Biochemist: How does a binder grip a surface where acidic and basic side chains lie among leucines and a tyrosine? Charges need partners when they lose their water, while hydrocarbon favors being covered. That is the problem on this restriction endonuclease from Gammaproteobacteria, and our binder is a nanobody.

The target sequence is: MSDFDPNIDPVDYEHYCAKVLRGHGWDVRTTQATGDHGVDVIASKNGRKGAIQCKRYSSPVGNKAVQEVCAGMRYIGGSFCAVVSNADYTRSAKQLAQSLGVLLLHHDELRLLEEKILN

The starting nanobody is: QVQLVESGGGLVQAGGSLRLSCAASRRLSIFSIMAWFRQAPGKEREFVAKIRTYNDGTTYGDSVKGRFTISRDKGKNTVYLQMDSLKPEDTAVYYCAADKDTISLEEEEDYDYWGQGTQVTVSS

Co-folded model of the target and the binder:
Amino acid sequence: MSDFDPNIDPVDYEHYCAKVLRGHGWDVRTTQATGDHGVDVIASKNGRKGAIQCKRYSSPVGNKAVQEVCAGMRYIGGSFCAVVSNADYTRSAKQLAQSLGVLLLHHDELRLLEEKILN
Amino acid sequence: QVQLVESGGGLVQAGGSLRLSCAASRRLSIFSIMAWFRQAPGKEREFVAKIRTYNDGTTYGDSVKGRFTISRDKGKNTVYLQMDSLKPEDTAVYYCAADKDTISLEEEEDYDYWGQGTQVTVSS
């Protein structure tokens, strides 16, 4: 379970992302623990709390994921939000994320989450 | 605040090799993708290669696949383009580019940061 399985189903992908974050010092709750208000994972560390959506796609991630996680962040009262995916992002998703302050990450960037928030 | 500086360009005979360097003023980990583009006289900038800084995954343009290799130095804030089996058609100004996001498009407008370029001239 330590290495990424590219054939992972979407539910297991969420748990994989949560496991990686826990391994890097984050306090993590999944939707089964907290309910689903457009948020797959709630991650907290050093006084920062954020909403994260985990998207296992075969095609680029679009605007909808960005809009949903931004709204989820507001719902939970978080200070950051991110979309995490195995796939690339569309140009429009990047543009919207820049406008709304949403982080767009590959799951291999999860180990760098705290650094990316502080920049 | 982010600066990218290319070096290593020059004149080389067809069939020869050249190695370009791109030095970044910031840690490469703040970028998700580093890329090389090139622009021949009278043409639009063309995607050459990209490397994903978090897993070293690479993608190449069709015209350079098998001849060029993008890489990075983990100990330095530097990305390289090794160019082998050079052809006169490879003559261009080569630009280093960086983006903070993983992105599916290999277009000039997808990158936020650009270097000044370095000239590569391949003589027949």

Structural biologist: Every structure and outcome we discuss is computed rather than measured. Numbering runs sequentially along each chain, with no antibody scheme. At the start, the binding loop CDR1 meets target Glu109, Glu115 and Asn119, CDR2 meets Asp88 and the stretch around Asp108, and CDR3 lies against Tyr89, Arg91 and Lys94. Each variant is compared with the reference, the best design so far.

Biochemist: What happens in CDR1 with tyrosine in place of both Arg27 and Ser29?

Structural biologist: The variant ranks worse. Arg27 forms a salt bridge with target Glu115, and Ser29 hydrogen-bonds to the same residue. Tyr27 finds no lasting partner, and Tyr29 only grazes target Asn119. Losing the charge pair is a plausible cost.

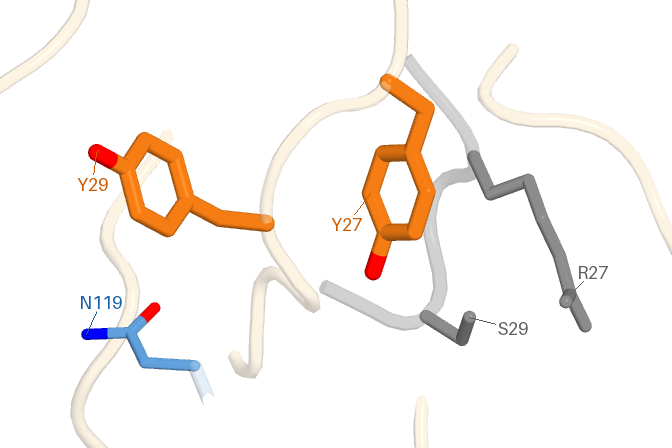
Tyrosines in place of binder Arg27 and Ser29 near target Asn119, with the old binder laid onto the new pose, old side chains gray, new ones orange and target residues blue. The close-ups each come from a single predicted structure, whose polar contacts are dashed; only those that persist from model to model count as bonds in the text.

Biochemist: And histidine in place of Tyr54 in CDR2, with lysine in place of Thr102 in CDR3?

Structural biologist: That comes out far behind in the prediction. Tyr54 rests against target His106, Asp108 and Glu109, while Thr102 shares a backbone hydrogen bond with target Tyr89. The variant cannot be placed reliably, so its new contacts are unknown.

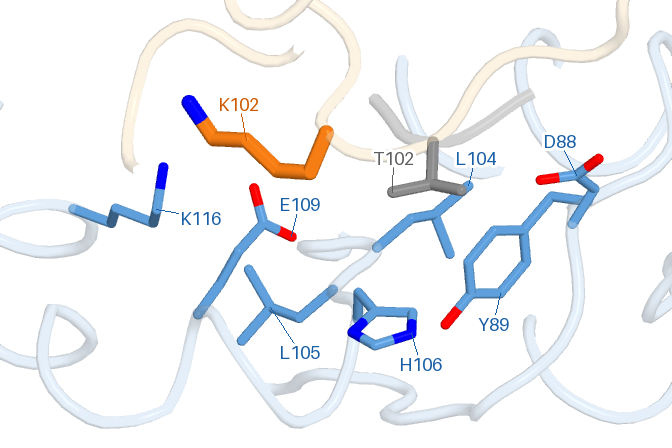
Lysine in place of binder Thr102, with target residues including Asp88, Tyr89 and His106.

Biochemist: What about lysine in place of Tyr54, with glutamine in place of Asp110 in CDR3?

Structural biologist: It ranks far worse, with no trustworthy pose. Lysine might seem suited to target Asp108 and Glu109, but it lacks the ring's broad packing surface. Binder Asp110, which makes a backbone hydrogen bond to target Lys94, changes too, so the blame cannot be divided.

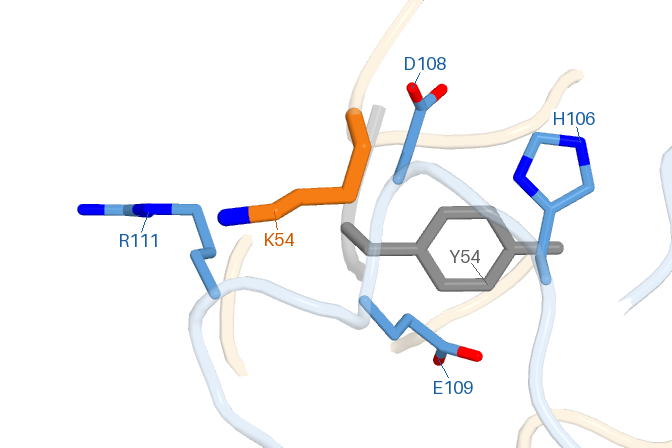
Lysine in place of binder Tyr54, beside target His106, Asp108, Glu109 and Arg111.

Biochemist: Suppose CDR3 has threonine in place of Asp99 and phenylalanine in place of Asp101?

Structural biologist: The modelled interaction gets stronger, and this becomes the reference. Asp99's salt bridge with target Lys94 gives way to a glancing contact from threonine. Asp101 lies against target Lys94 and Leu104, and Phe101 covers both plus Gln98. A ring probably suits leucine and lysine's hydrocarbon stem better than a carboxylate does, though neither substitution is tested alone.

Elsewhere, binder Ser29 gains a backbone hydrogen bond to target Lys116, and binder Ile30 and Lys100 reach target Asn119. Binder Ser104 loses its packing against target Pro60 and its backbone pairing with Tyr89.

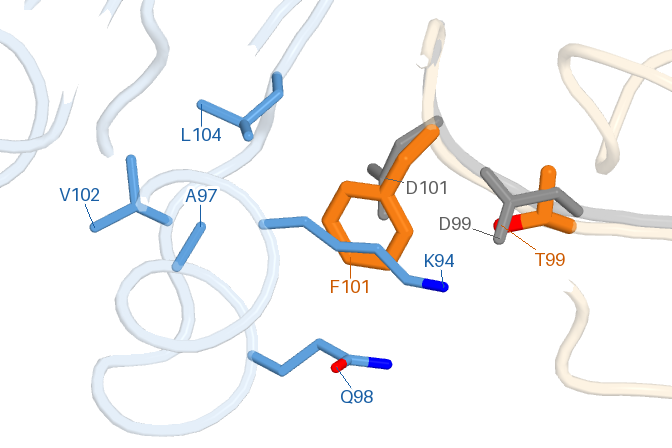
Threonine in place of binder Asp99 and phenylalanine in place of Asp101, near target Lys94, Gln98 and Leu104.

Biochemist: In the same loop, how do alanine in place of Thr102 and tyrosine in place of Ile103 fare?

Structural biologist: They are predicted to be very damaging. Ala102 settles against target Leu105 and His106, without threonine's backbone bond to Tyr89. Tyr103 keeps isoleucine's contact with target Lys94 and adds Tyr89, and binder Ser32 gains a hydrogen bond to target Lys116. The added contacts apparently fail to make up for the lost backbone pairing.

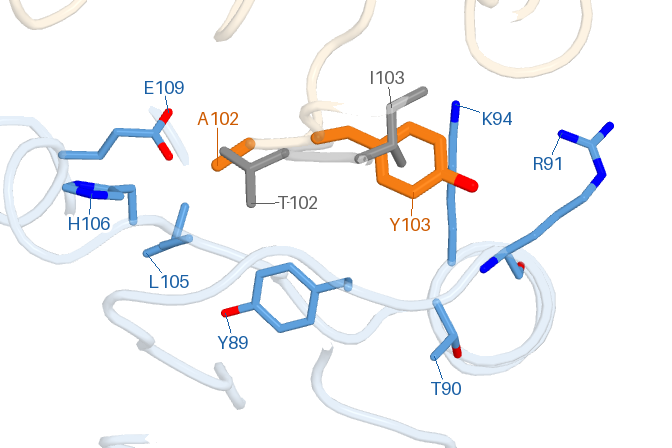
Alanine in place of binder Thr102 and tyrosine in place of Ile103, near target Tyr89, Lys94, Leu105 and His106.

Biochemist: What if lysine in place of Tyr54 comes with glycine in place of Asp110?

Structural biologist: This ranks far worse, and its placement is uncertain. In the current reference, Asp110 also forms a salt bridge with target Arg91. Glycine cannot supply that charge, and the ring against target His106 disappears too. Either loss could matter.

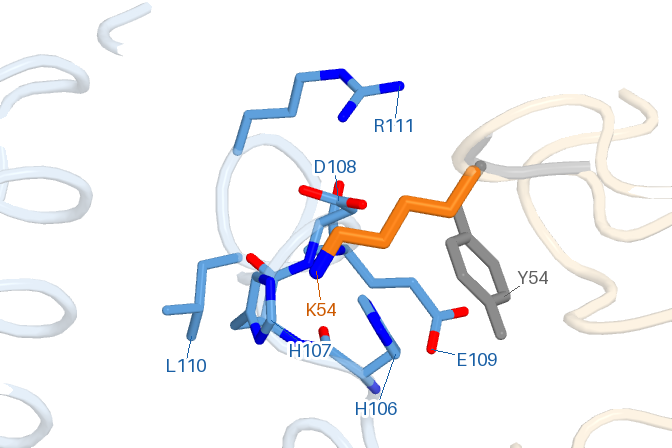
Lysine in place of binder Tyr54, laid onto the earlier design's pose near target His106, Asp108 and Glu109.

Biochemist: And glycine in place of Arg52 in CDR2, with glutamate in place of Asp110?

Structural biologist: The modelled interaction gets much weaker, and no dependable pose emerges. Glycine removes the side chain that pairs with target Asp88. Glutamate keeps the charge that suits target Arg91, but its extra length may not fit.

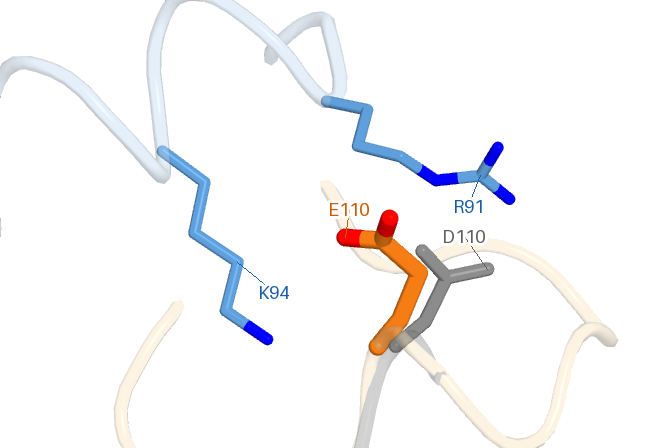
Glutamate in place of binder Asp110, laid onto the earlier design's pose beside target Arg91 and Lys94.

Biochemist: How about threonine in place of Ser29 and, in CDR3, glycine in place of Leu105?

Structural biologist: The pair comes out ahead in the prediction and is carried into the reference. Thr29 keeps serine's packing against target Leu112 and backbone bond to Lys116, but drops the hydrogen bond to Glu115. Gly105 gives up leucine's contact with target Arg91. Meanwhile, binder Ile103 gains packing against that arginine and binder Thr102 against target Tyr89, while binder Ser104 eases off target Asp88. Glycine may let CDR3 settle differently, but the credit belongs to the pair.

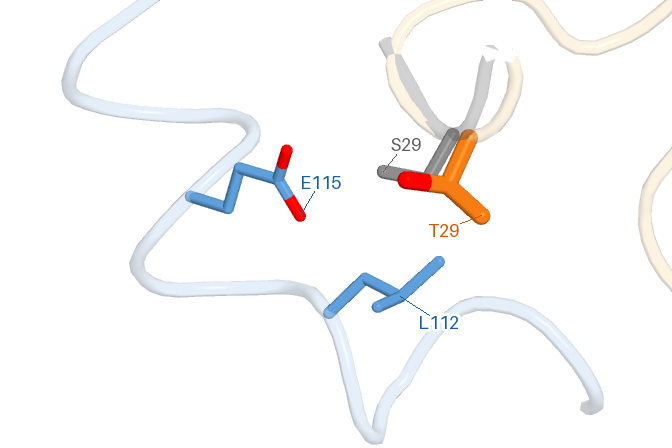
Threonine in place of binder Ser29, beside target Leu112 and Glu115.

Biochemist: What follows from asparagine in place of Thr29 and tryptophan in place of Asp110?

Structural biologist: The variant ranks far worse. Asn29 still touches target Leu112 but loses the backbone bond to Lys116. Trp110 keeps the backbone bond to target Lys94 and lies along Arg91 and Lys94, yet cannot form the salt bridge. Binder Ile103 also loses its contact with target Arg91. Bulk seems a poor replacement for charge here.

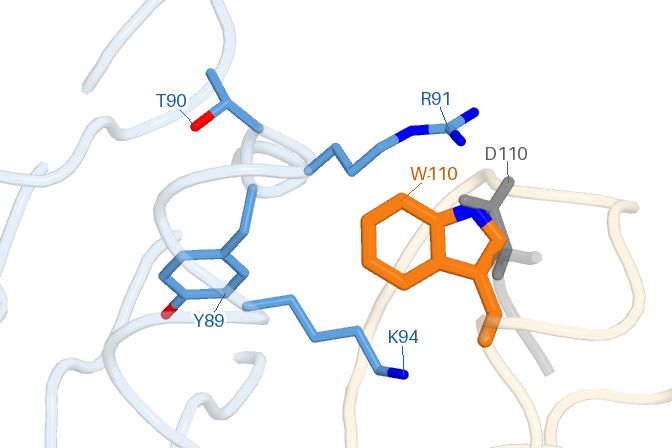
Tryptophan in place of binder Asp110, with target Tyr89, Thr90, Arg91 and Lys94.

Biochemist: And valine in place of Ser32 in CDR1, with tryptophan in place of Tyr111 in CDR3?

Structural biologist: That is predicted to be severely damaging. Ser32 hydrogen-bonds to target Glu109, and valine has no hydroxyl to offer. Tyr111 only brushes target Lys94, and without a credible pose the larger ring's effect remains unexplained.

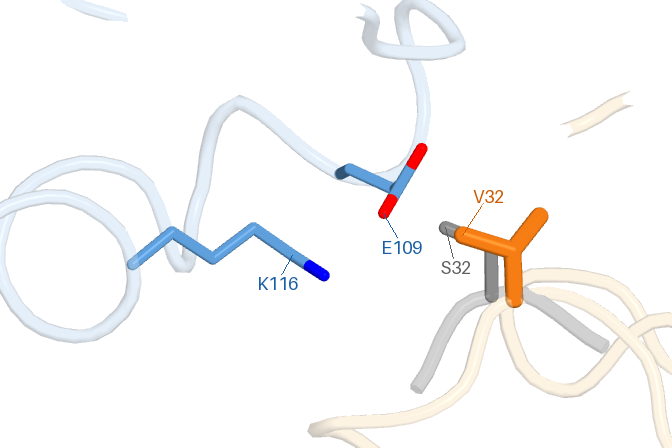
Valine in place of binder Ser32, near target Glu109 and Lys116.

Biochemist: What about asparagine in place of Arg27 and glycine in place of Ser32?

Structural biologist: The modelled interaction gets weaker. The salt bridge to target Glu115 and the hydrogen bond to target Glu109 both dwindle to faint contacts, and binder Thr102 stops packing against target Tyr89. This suggests that those glutamates favor a positive charge or a hydrogen-bond donor within reach.

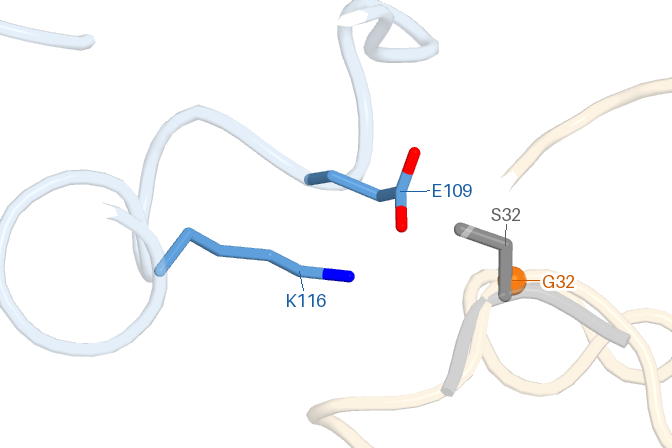
Glycine in place of binder Ser32, near target Glu109 and Lys116.

Biochemist: Suppose CDR3 takes asparagine in place of Ile103 and tryptophan in place of its own Glu109?

Structural biologist: It falls far behind in the prediction. Ile103 nestles against target Thr90, Arg91 and Lys94, and binder Glu109 also leans on that arginine. A polar amide may cover their carbon atoms poorly, or tryptophan may crowd them, but there is no reliable pose to check.

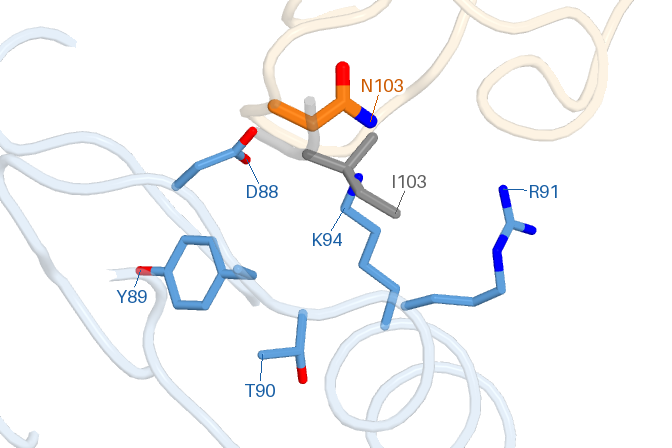
Asparagine in place of binder Ile103, with target residues including Thr90, Arg91 and Lys94.

Biochemist: How does glutamate in place of Ile30 in CDR1 do alongside tryptophan in place of Asp110?

Structural biologist: It ranks far worse. Ile30's backbone bond to target Lys116 is lost, and Glu30, though touching target Asn119, sits near Glu115, where repulsion is likely. Trp110 keeps its backbone bond but trades the salt bridge for packing against target Thr90 and Arg91. Binder Lys100, Thr102 and Ile103 lose contacts as well.

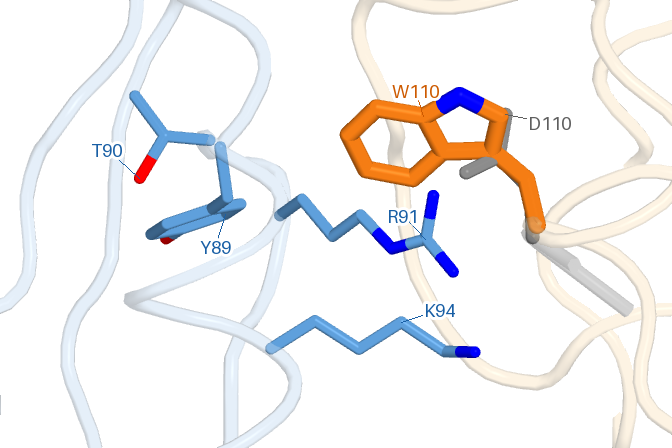
Tryptophan in place of binder Asp110, beside target Tyr89, Thr90, Arg91 and Lys94.

Biochemist: And arginine in place of Ser32, with proline in place of Arg52?

Structural biologist: The modelled interaction becomes much weaker, with no convincing placement. Arginine could in principle pair with serine's partner, target Glu109, but needs much more room. Proline cannot maintain the salt bridge to target Asp88 and may distort CDR2.

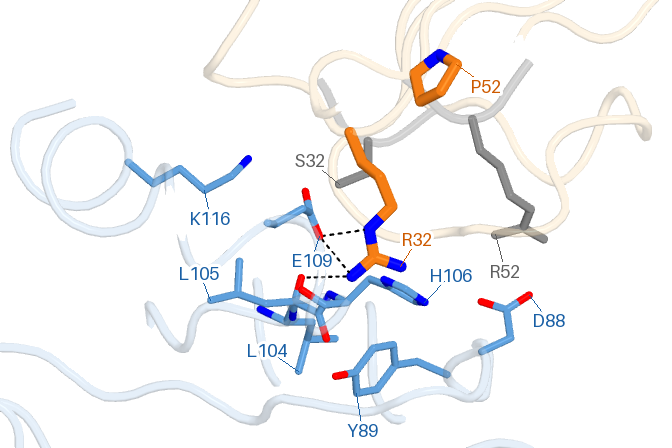
Arginine in place of binder Ser32 and proline in place of Arg52, near target Asp88, Glu109 and Lys116.

Biochemist: What of histidine in place of Tyr54, with lysine in place of Ile103?

Structural biologist: They are predicted to be highly damaging. The pose is unresolved, so I can only infer why. Histidine offers a smaller ring to the patch around target His106, and lysine would bring positive charge to where isoleucine meets target Arg91 and Lys94.

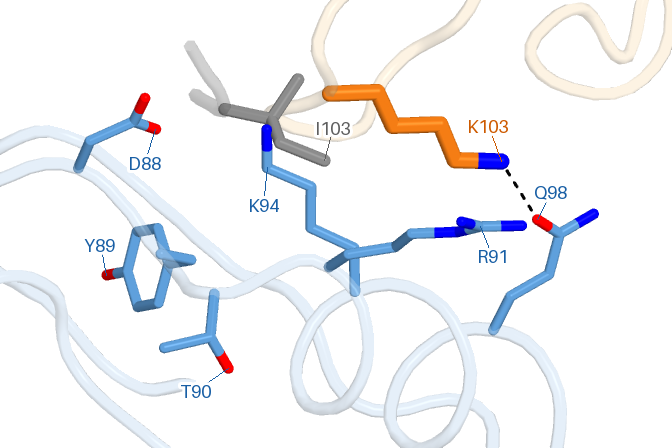
Lysine in place of binder Ile103, with target residues including Thr90, Arg91 and Lys94.

Biochemist: What happens with tryptophan in place of Thr102 and alanine in place of Asp110?

Structural biologist: The variant ranks far worse. Trp102 hydrogen-bonds to target Asp88, spreads over Tyr89, Leu105, His106 and Glu109, and pairs its backbone with Leu104 instead of Tyr89. Other CDR3 residues gain contacts too, including a salt bridge from binder Glu107 to target Arg91. But Ala110 loses aspartate's bonds to target Arg91 and Lys94, binder Arg52 loses target Asp88, and binder Tyr54 leaves target His106 and Glu109. The big ring appears to win its contacts at CDR2's expense.

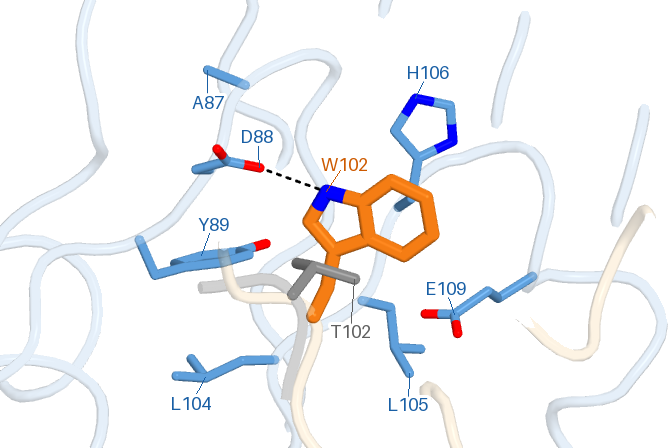
Tryptophan in place of binder Thr102, near target Asp88, Tyr89, Leu104 and His106.

Biochemist: And glutamate in place of Ile103, with histidine in place of Ser104?

Structural biologist: That comes out far behind in the prediction, without a dependable pose. Ser104 only skims target Asp88 and Tyr89, so its contacts explain little. Glutamate looks complementary to target Arg91 and Lys94, but isoleucine's nonpolar shape may matter more there than charge.

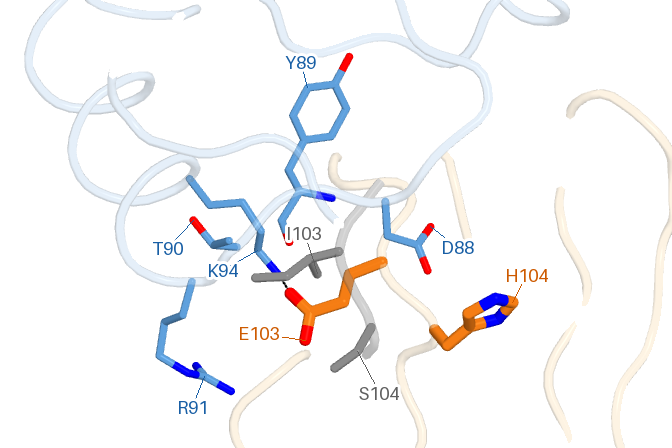
Glutamate in place of binder Ile103 and histidine in place of Ser104, near target Asp88, Tyr89, Arg91 and Lys94.

Biochemist: Which design is best overall?

Structural biologist: The one carrying Thr29, Thr99, Phe101 and Gly105. It ranks far better than the start, and its interface is predicted with confidence.

Its sequence is: QVQLVESGGGLVQAGGSLRLSCAASRRLTIFSIMAWFRQAPGKEREFVAKIRTYNDGTTYGDSVKGRFTISRDKGKNTVYLQMDSLKPEDTAVYYCAATKFTISGEEEEDYDYWGQGTQVTVSS

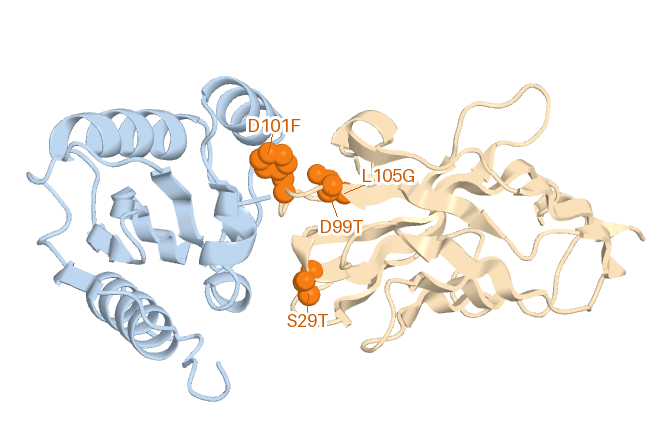
The whole final complex, with the target pale blue, the binder pale orange and side chains that differ from the start as orange spheres.

Biochemist: So what does this target want from a binder?

Structural biologist: The predictions favor nonpolar packing in CDR3, surrounded by matched charges. Aromatic Phe101 covers target Lys94, Gln98 and Leu104, branched Ile103 fits against target Thr90, Arg91 and Lys94, and compact Thr102 pairs its backbone with target Tyr89. Around them, binder Asp110 and Asp112 meet target Arg91 and Lys94, while binder Arg27 and Arg52 meet target Glu115 and Asp88. The models also favor the binder's Tyr54 ring against target His106, its small Ser32 donor beside target Glu109, and backbone bonds from its Thr29 and Ile30 to target Lys116.

Some polar contacts seem expendable, since the side-chain bonds of binder Asp99 and Ser29 vanish in variants that rank better. The predictions argue against replacing binder Tyr54, Arg52 or Asp110, resizing Thr102, making position 103 polar or charged, and putting an acid near target Glu115. Because the substitutions all come in pairs, each of these single-position preferences remains an inference.